# Around Phe12: a three-helix minibinder on an SCP-2 family protein

Phe12 of the target sits in a helix at the edge of a greasy groove, its aromatic ring close to those of Phe25, Phe27 and Phe59. The protein belongs to the SCP-2 sterol transfer family, from Pseudoruegeria, and the sequence here may be a single domain of it. Proteins of this family are known for carrying lipids in a hydrophobic cavity.

Target sequence: MSEFIEKVVNGFNKNLGGKEIDASFKFVFPEGTVLVDQSGAREEDGPADCTLTMKSETFIGLIKGEVNPAKAFMLGKIKISGNVMQARKLGELLG

The binder is a 63-residue minibinder with three helices. Its third helix lies along the groove, where Leu53, Leu56, Ile57 and Phe60 meet the target's hydrophobic residues. Helix 1 runs past Arg88 and Glu92 of the target, and helix 2 faces Phe73 and Met74.

Starting binder sequence: MAARAAKRSRRDRREDELFDRFMRDQIRQFEGDPEIVRFLRENPDAARRLFVLHLLIRLFRRG

Backbone model:
Amino acid sequence: MSEFIEKVVNGFNKNLGGKEIDASFKFVFPEGTVLVDQSGAREEDGPADCTLTMKSETFIGLIKGEVNPAKAFMLGKIKISGNVMQARKLGELLG
Amino acid sequence: MAARAAKRSRRDRREDELFDRFMRDQIRQFEGDPEIVRFLRENPDAARRLFVLHLLIRLFRRG
């Protein structure tokens, strides 16, 4: 597991404690794949409701607030596919 | 069962409210870039996908 992937996994798991996700999300990076679901986050490449594909620097820029998601999407730096209606259920967690 | 239907309706309204706030924030942030604003308004499927990304980034940053 790369250092970047480990940080992504740990970051999601730190904030998921005790909360139920009623959907699954897969982040695809050149460094590896992170699956986020009811069991938490882990490095795994499998089926998911929603798949997000981007470079690690794009994800880091999004986390830091340095990359605009809409502009990056328009420029083809972010691919988002799958069943986004199921993924909207994340709103319950963030309230 | 009315209670279950009301519960689902309440969830849908909350998600719509969060999405509406997301859209207002994006439009306000980029009002000086009409291309981005037009893209979001003309591409509701893309806007919904970006909303999912926004929520995942917020989840990641909450720590």

Nothing here has been measured in a lab: the structures are models, and each effect is called from a structure prediction model's score for the interface. Each round tests one or two mutations on the incumbent, the best design so far.

## Round 1: proline in place of Glu15

Predicted binding of this binder to the target, given proline in place of Glu15, stays level, so the incumbent stays. Glu15, in helix 1 of the binder, forms a salt bridge with the target's Arg88 but also sits near Glu92, a like charge. Proline has no charge and makes only slight contact with either residue. Perhaps the lost attraction and the relieved repulsion roughly cancel.

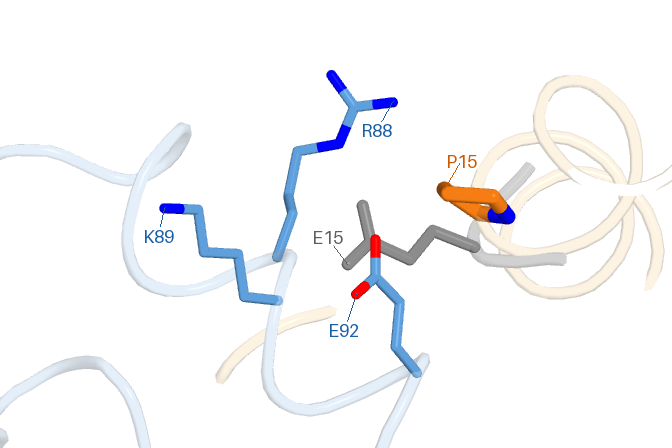
Proline in place of the binder's Glu15 (old side chain gray, new one orange), with the target's Arg88, Lys89 and Glu92 in blue. Dashes in these pictures mark polar contacts in a single prediction; the description keeps to bonds found in a majority of the models.

## Round 2: asparagine in place of Phe30

Asparagine in place of Phe30 in the binder: by prediction, a far better binder than the incumbent, and so the new incumbent. Position 30 is near the end of helix 1, facing the target's Asn68 in a loop. Phenylalanine rests its ring against that polar residue, whereas asparagine hydrogen-bonds to it. The likely reason is matched polarity: an amide can satisfy another amide in a way that an aromatic ring cannot.

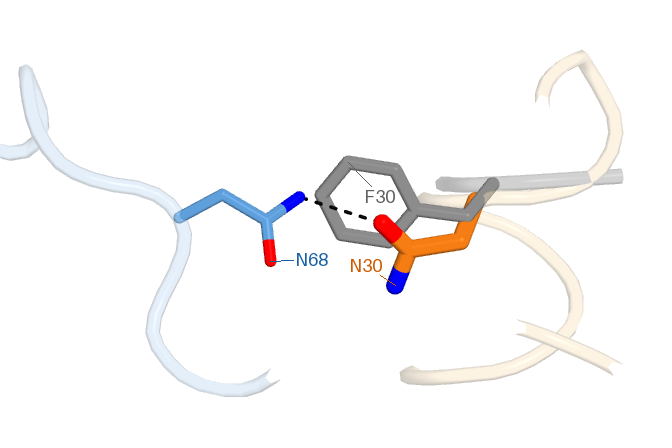
Asparagine in place of the binder's Phe30, with the target's Asn68.

## Round 3: leucine in place of Ile57

Leucine in place of Ile57 is worth a look, because it is not expected to move binding to the target. The incumbent stays. Ile57, in helix 3, touches Phe59, Leu62 and Ile63 of the target. Leucine keeps Leu62 and Ile63 but lets go of Phe59. The two side chains are equally large and equally greasy, which may be why the swap costs so little.

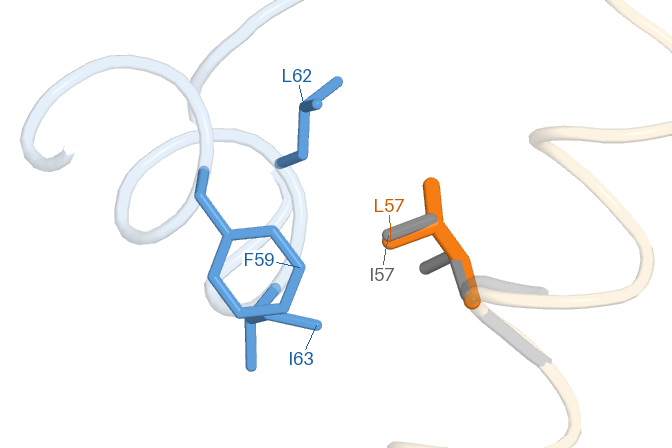
Leucine in place of the binder's Ile57, with the target's Phe59, Leu62 and Ile63.

## Round 4: tryptophan in place of Glu35 and of Phe39

Predicted binding, given tryptophan in place of both Glu35 and Phe39, drops, and the incumbent stays. Both positions are in helix 2. Glu35 lies against the target's Met74, and Phe39 against Phe73 and Met74. Both tryptophans keep those same contacts, so the contacts do not explain the loss. Two bulky rings may simply be hard to fit side by side, but the pair was tested together and neither mutation can be singled out.

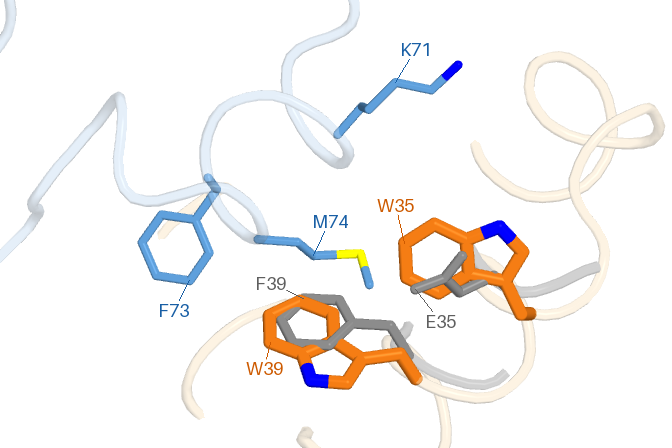
Tryptophan in place of the binder's Glu35 and Phe39, with the target's Lys71, Phe73 and Met74.

## Round 5: aspartate in place of Ala46, serine in place of Arg49

Aspartate in place of Ala46 with serine in place of Arg49 in the binder: likely on par with the incumbent, which stays. Both residues are in helix 3. Ala46 touches the target's Phe73, and aspartate still does. Arg49 hydrogen-bonds through its side chain to the backbone of Ile80 and also lies against Ile80 and Val84; serine keeps only the contact with Ile80. Serine is short but still polar, which may soften the loss, though a pair cannot show what each mutation contributes.

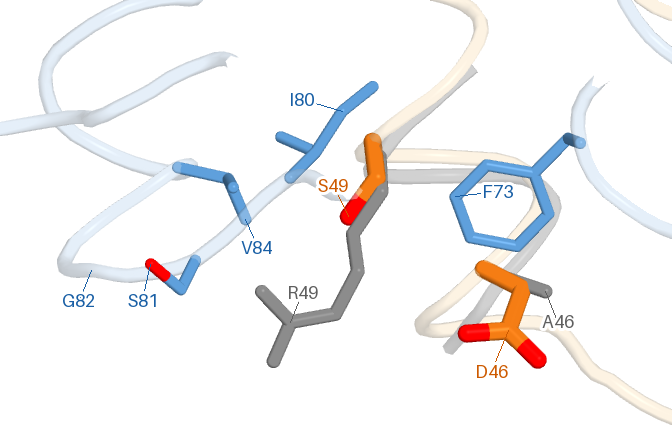
Aspartate in place of the binder's Ala46 and serine in place of its Arg49, with the target's Phe73, Ile80, Ser81, Gly82 and Val84.

## Round 6: tyrosine in place of Val52

Tyrosine in place of Val52 is worth a look, because it is predicted to impair binding to the target. The incumbent stays. Val52, in helix 3, nestles against Phe25, Val84 and Ala87 of the target. Tyrosine gives up Phe25 and reaches Arg88 instead, while two neighbors lose a contact each: Leu53 with Leu62, and Leu55 with Leu90. Tyrosine is much larger than valine, and is probably too big for this spot.

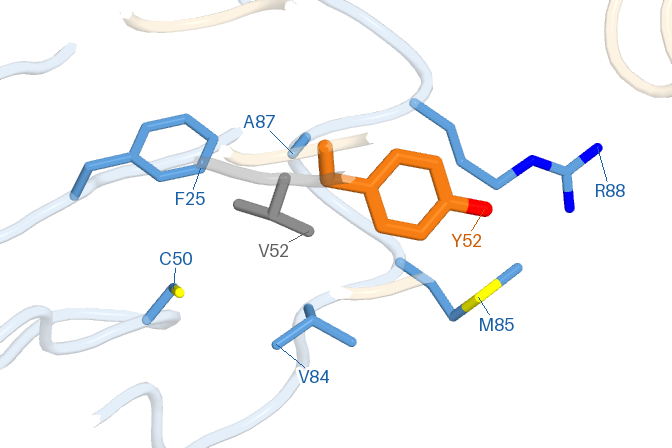
Tyrosine in place of the binder's Val52, with the target's Phe25, Cys50, Val84, Met85, Ala87 and Arg88.

## Round 7: valine in place of Glu15, glycine in place of Arg62

Predicted binding, given valine in place of Glu15 and glycine in place of Arg62, rises, and this double mutant becomes the incumbent. Valine gives up the salt bridge with the target's Arg88 but still lies against that residue, and it no longer puts a negative charge near Glu92. At position 62, in the tail after helix 3, both arginine and glycine only graze Asn15. Nearby, Leu59 gains Lys19 but loses Leu94 and its backbone hydrogen bond to Asn15. Relief of the repulsion from Glu92 may help, but the two mutations arrive together and the credit stays shared.

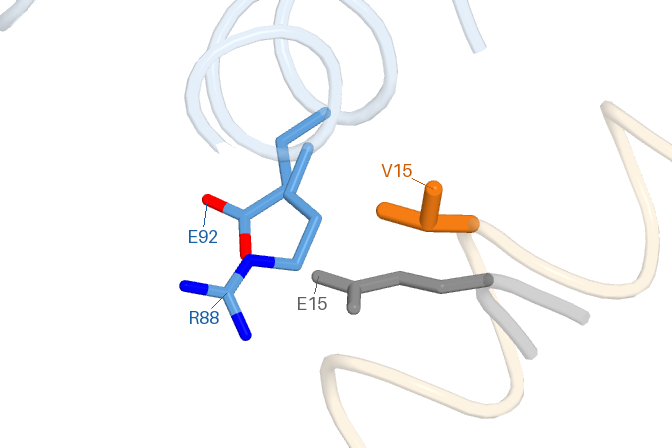
Valine in place of the binder's Glu15, with the target's Arg88 and Glu92.

## Round 8: glutamate in place of Asn30

Glutamate in place of Asn30 in the binder: likely a far poorer binder than the incumbent, which stays. Glutamate still hydrogen-bonds to the target's Asn68, just as asparagine does, so that bond alone does not secure the interface. Elsewhere, Ile36 loses Met74 and Leu40 loses Ala70. Glutamate is longer than asparagine and carries a negative charge, and one or both of these may be unwelcome here, but the contacts do not fully account for so large a fall.

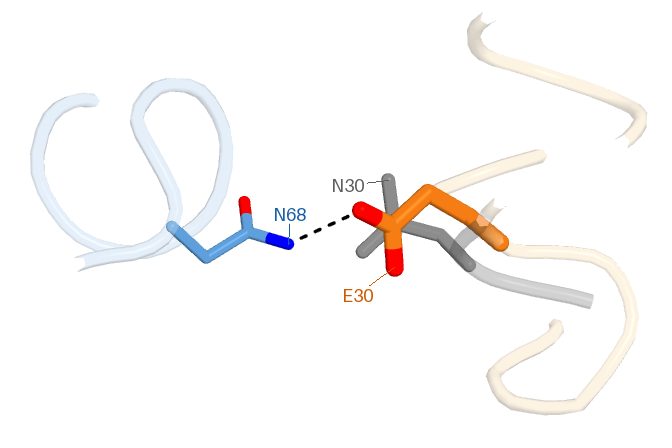
Glutamate in place of the binder's Asn30, with the target's Asn68.

## Round 9: glutamine in place of Leu50, isoleucine in place of Leu59

Glutamine in place of Leu50 with isoleucine in place of Leu59 is worth a look, because it is predicted to impair binding to the target. The incumbent stays. Leu50, in helix 3, touches Pro69, Ala70 and Phe73 of the target; glutamine loses Phe73. Leu59, near the end of the same helix, touches Phe12, Leu16 and Lys19; isoleucine keeps Leu16 and swaps the others for Leu90 and Leu94. A polar glutamine probably suits the greasy patch around Phe73 less well, though the pairing leaves the blame unsettled.

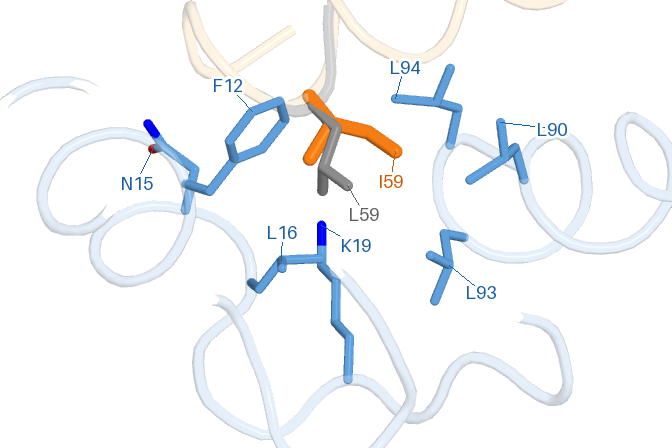
Isoleucine in place of the binder's Leu59, with the target's Phe12, Asn15, Leu16, Lys19, Leu90, Leu93 and Leu94.

## Round 10: aspartate in place of Glu35, tyrosine in place of Ile36

Predicted binding, given aspartate in place of Glu35 and tyrosine in place of Ile36, drops a long way, and the incumbent stays. Aspartate is one carbon shorter than glutamate and loses the contact with the target's Met74. Tyrosine keeps Met74 but trades Lys71 for Ala70. The disturbance spreads: Asn30 loses its hydrogen bond to Asn68, and Leu40 loses Ala70. Tyrosine's extra bulk may be what upsets the neighbors, but this round cannot separate the two mutations.

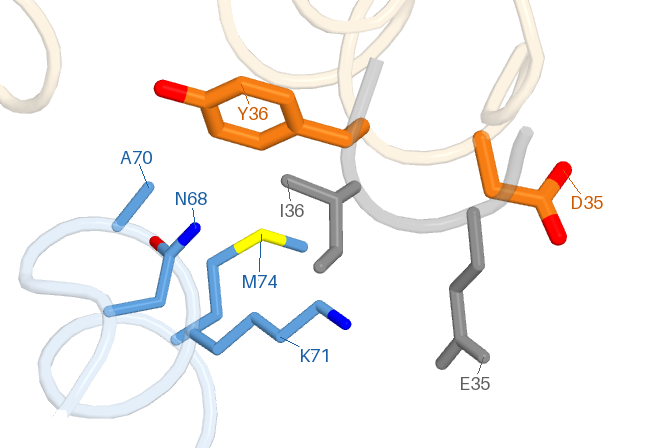
Aspartate in place of the binder's Glu35 and tyrosine in place of its Ile36, with the target's Asn68, Ala70, Lys71 and Met74.

## Round 11: tyrosine in place of Phe39

Tyrosine in place of Phe39 in the binder: likely on par with the incumbent, which stays. Tyrosine holds the same two target residues as phenylalanine, Phe73 and Met74. Tyrosine is phenylalanine plus a hydroxyl group, so the aromatic contact can carry on much as before. Two small gains appear elsewhere, Arg49 against Phe73 and a side-chain hydrogen bond from Arg58 to the backbone of Leu94, with no predicted benefit overall.

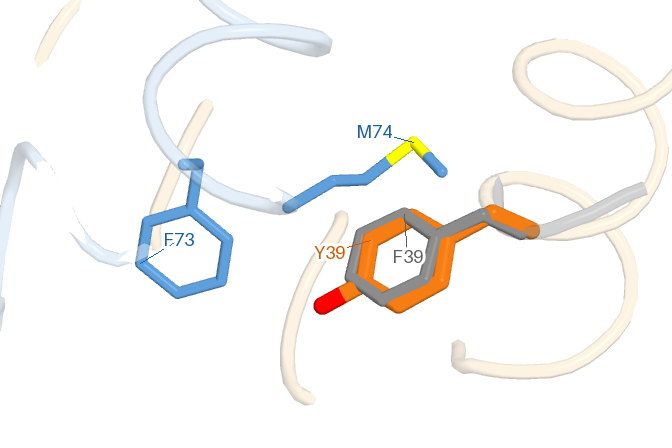
Tyrosine in place of the binder's Phe39, with the target's Phe73 and Met74.

## Round 12: leucine in place of Arg49, methionine in place of Phe60

Leucine in place of Arg49 with methionine in place of Phe60 is worth a look, because it is predicted to impair binding to the target. The incumbent stays. Leucine still touches Ile80 and Val84 of the target but cannot make arginine's hydrogen bond to the backbone of Ile80. Methionine, near the end of helix 3, keeps every contact of Phe60: Val8, Gly11, Phe12, Phe59, Ile63 and the backbone hydrogen bond to Asn15. The lost polar group at position 49 is a plausible cause, but the loss of an aromatic ring at 60 may also count.

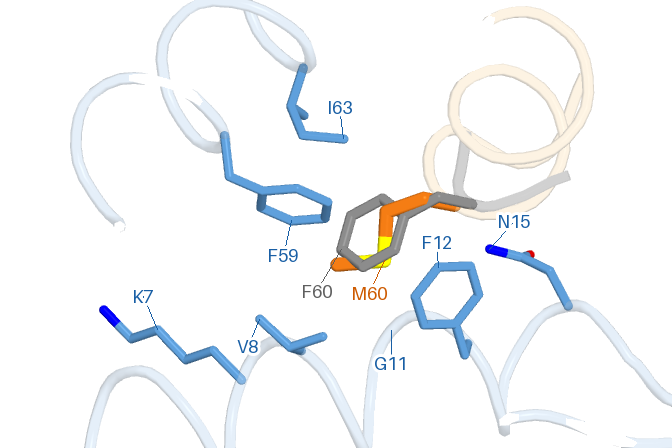
Methionine in place of the binder's Phe60, with the target's Lys7, Val8, Gly11, Phe12, Asn15, Phe59 and Ile63.

## Round 13: tyrosine in place of Phe60

Predicted binding, given tyrosine in place of Phe60, stays level, and so does the incumbent's place. Tyrosine keeps all of phenylalanine's contacts around Phe12 and Phe59 of the target, and its side chain adds a hydrogen bond to the backbone of Lys7. Meanwhile Leu59 loses Lys19. The aromatic ring is preserved, which probably matters more here than the extra hydroxyl.

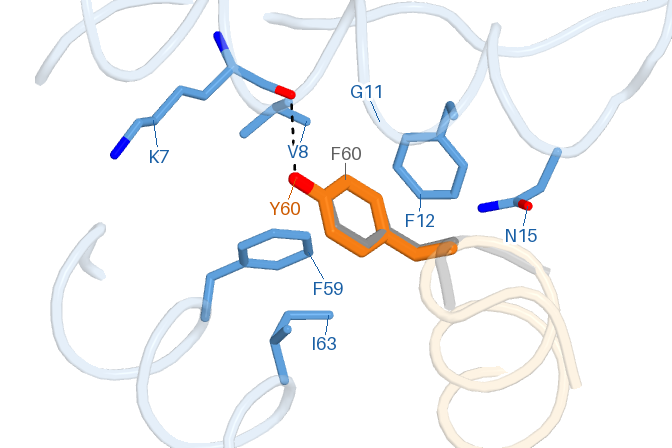
Tyrosine in place of the binder's Phe60, with the target's Lys7, Val8, Gly11, Phe12, Asn15, Phe59 and Ile63.

## Round 14: methionine in place of Leu56

Methionine in place of Leu56 in the binder: likely on par with the incumbent, which stays. Leu56, in the middle of helix 3, reaches Phe25, Phe27, Leu52 and Leu90 of the target. Methionine lets go of Leu52 and picks up Phe12 and Val36. Both side chains are hydrophobic and of similar size, so one greasy set of contacts seems to stand in for the other.

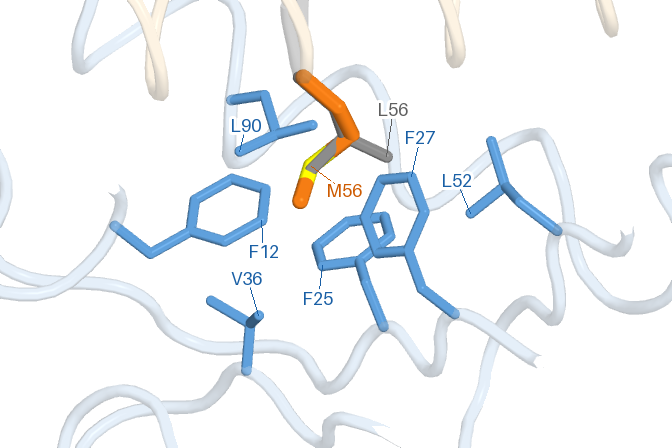
Methionine in place of the binder's Leu56, with the target's Phe12, Phe25, Phe27, Val36, Leu52 and Leu90.

## Round 15: phenylalanine in place of Asn30, isoleucine in place of Leu53

Phenylalanine in place of Asn30 with isoleucine in place of Leu53 is worth a look, because it is predicted to impair binding to the target severely. The incumbent stays. Phenylalanine again sets a ring against Asn68 of the target, giving up asparagine's hydrogen bond. Gln26 and Gln29 now hydrogen-bond to Asn68, without rescuing the design. Leu53 touches Leu52, Leu62, Ile78 and Ile80; isoleucine keeps only the last two. The poor match of ring to amide fits round 2, but the weaker grip at position 53 may share the blame.

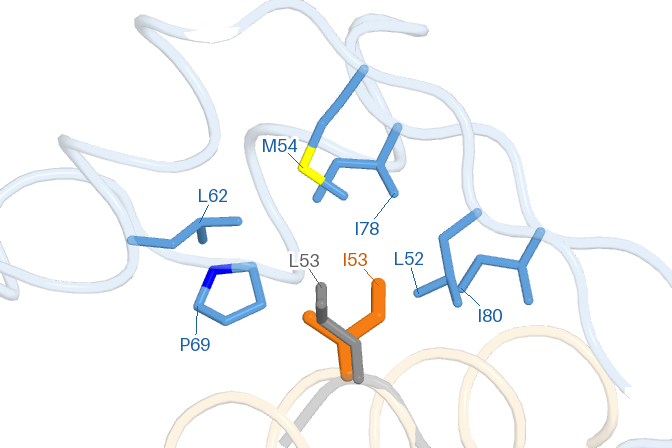
Isoleucine in place of the binder's Leu53, with the target's Leu52, Met54, Leu62, Pro69, Ile78 and Ile80.

## Round 16: isoleucine in place of Arg49

Predicted binding, given isoleucine in place of Arg49, drops, and the incumbent stays. Isoleucine holds on to Ile80 and Val84 of the target and adds Phe73, but the hydrogen bond to the backbone of Ile80 is gone. Leu53 also loses Leu52 and Ile80, and Leu40 loses Ala70. Extra greasy contact does not seem to make up for the missing polar group, and this time the mutation stands alone.

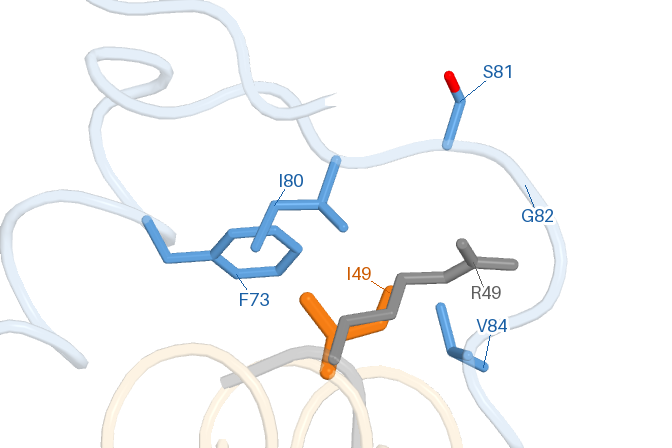
Isoleucine in place of the binder's Arg49, with the target's Phe73, Ile80, Ser81, Gly82 and Val84.

## Round 17: glutamine in place of Arg48

Glutamine in place of Arg48 in the binder: likely a better binder than the incumbent, whose place it takes. Arg48, in helix 3, has only a faint contact with the target's Val84, and in the starting model it sits near Arg88, a like charge. Glutamine hydrogen-bonds to Arg88 instead. A neutral polar side chain probably suits this positively charged neighbor better than a second arginine does. Val15 also gains Glu92 and Val52 gains Arg88, while Leu40 loses Ala70.

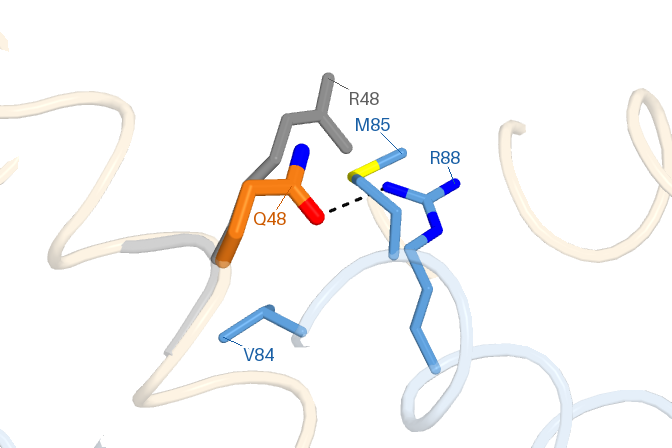
Glutamine in place of the binder's Arg48, with the target's Val84, Met85 and Arg88.

## Round 18: glycine in place of Leu59

Glycine in place of Leu59 is worth a look, because it is not predicted to move binding to the target. The incumbent stays. Leu59 touches Phe12, Asn15, Leu16 and Lys19 of the target and makes a backbone hydrogen bond to Asn15. Glycine, with no side chain, leaves only traces of contact with Asn15, Leu16 and Leu94. Ile57 regains Leu62, which may offset a little of this, but the contacts alone would suggest a loss.

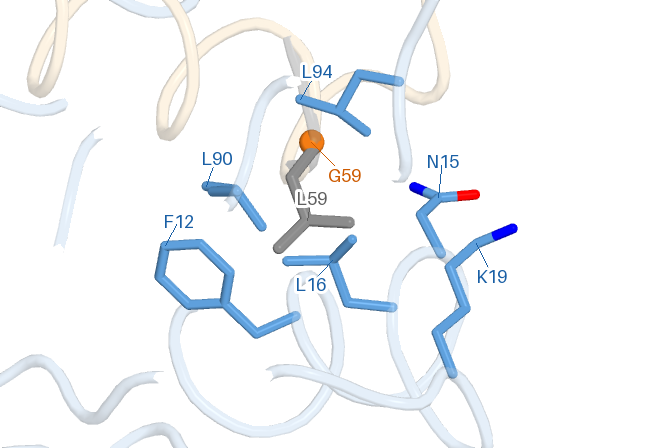
Glycine in place of the binder's Leu59, with the target's Phe12, Asn15, Leu16, Lys19, Leu90 and Leu94.

## The design that stands at the end

The best design overall is the one from round 17. It carries valine at 15, asparagine at 30, glutamine at 48 and glycine at 62, and it is predicted to bind far better than the start.

Final binder sequence: MAARAAKRSRRDRRVDELFDRFMRDQIRQNEGDPEIVRFLRENPDAAQRLFVLHLLIRLFRGG

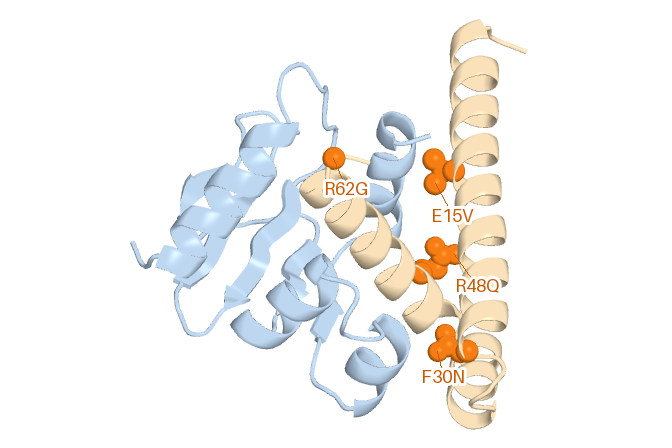
The whole final complex, target pale blue and binder pale orange, with the side chains that differ from the start shown as orange spheres.

## What this target wants from a binder

The predictions favor a hydrophobic third helix laid along the groove. Leu53, Leu56, Ile57 and Phe60 carry much of that contact. Positions 56 and 57 accept another greasy side chain of similar size, and position 60 accepts tyrosine, which keeps the ring. Position 52 favors a small side chain such as valine over tyrosine. Leucine looks sensible at 50 and 53, although the changes there were only tried alongside others. Position 59 is more forgiving than its many contacts suggest.

At the rim, polarity needs matching residue by residue. Opposite Asn68, the predictions favor asparagine at position 30 over both phenylalanine and glutamate. Beside Arg88, they favor a neutral glutamine at 48 over arginine. Position 49 favors arginine over isoleucine, and leucine fared poorly there too, though in a pair; serine passed without harm, also in a pair. At position 15, the salt bridge to Arg88 appears dispensable, and valine is a reasonable choice, with the doubt that it came in together with glycine at 62.

In helix 2, an aromatic residue at 39 suits Phe73 and Met74, and phenylalanine and tyrosine serve equally well. Tryptophan at both 35 and 39 is best avoided, as is the combination of aspartate at 35 with tyrosine at 36. The broader lesson is that keeping a contact is not enough: glutamate at 30 keeps its hydrogen bond and is still predicted to do far worse. Size and charge have to suit the spot as well.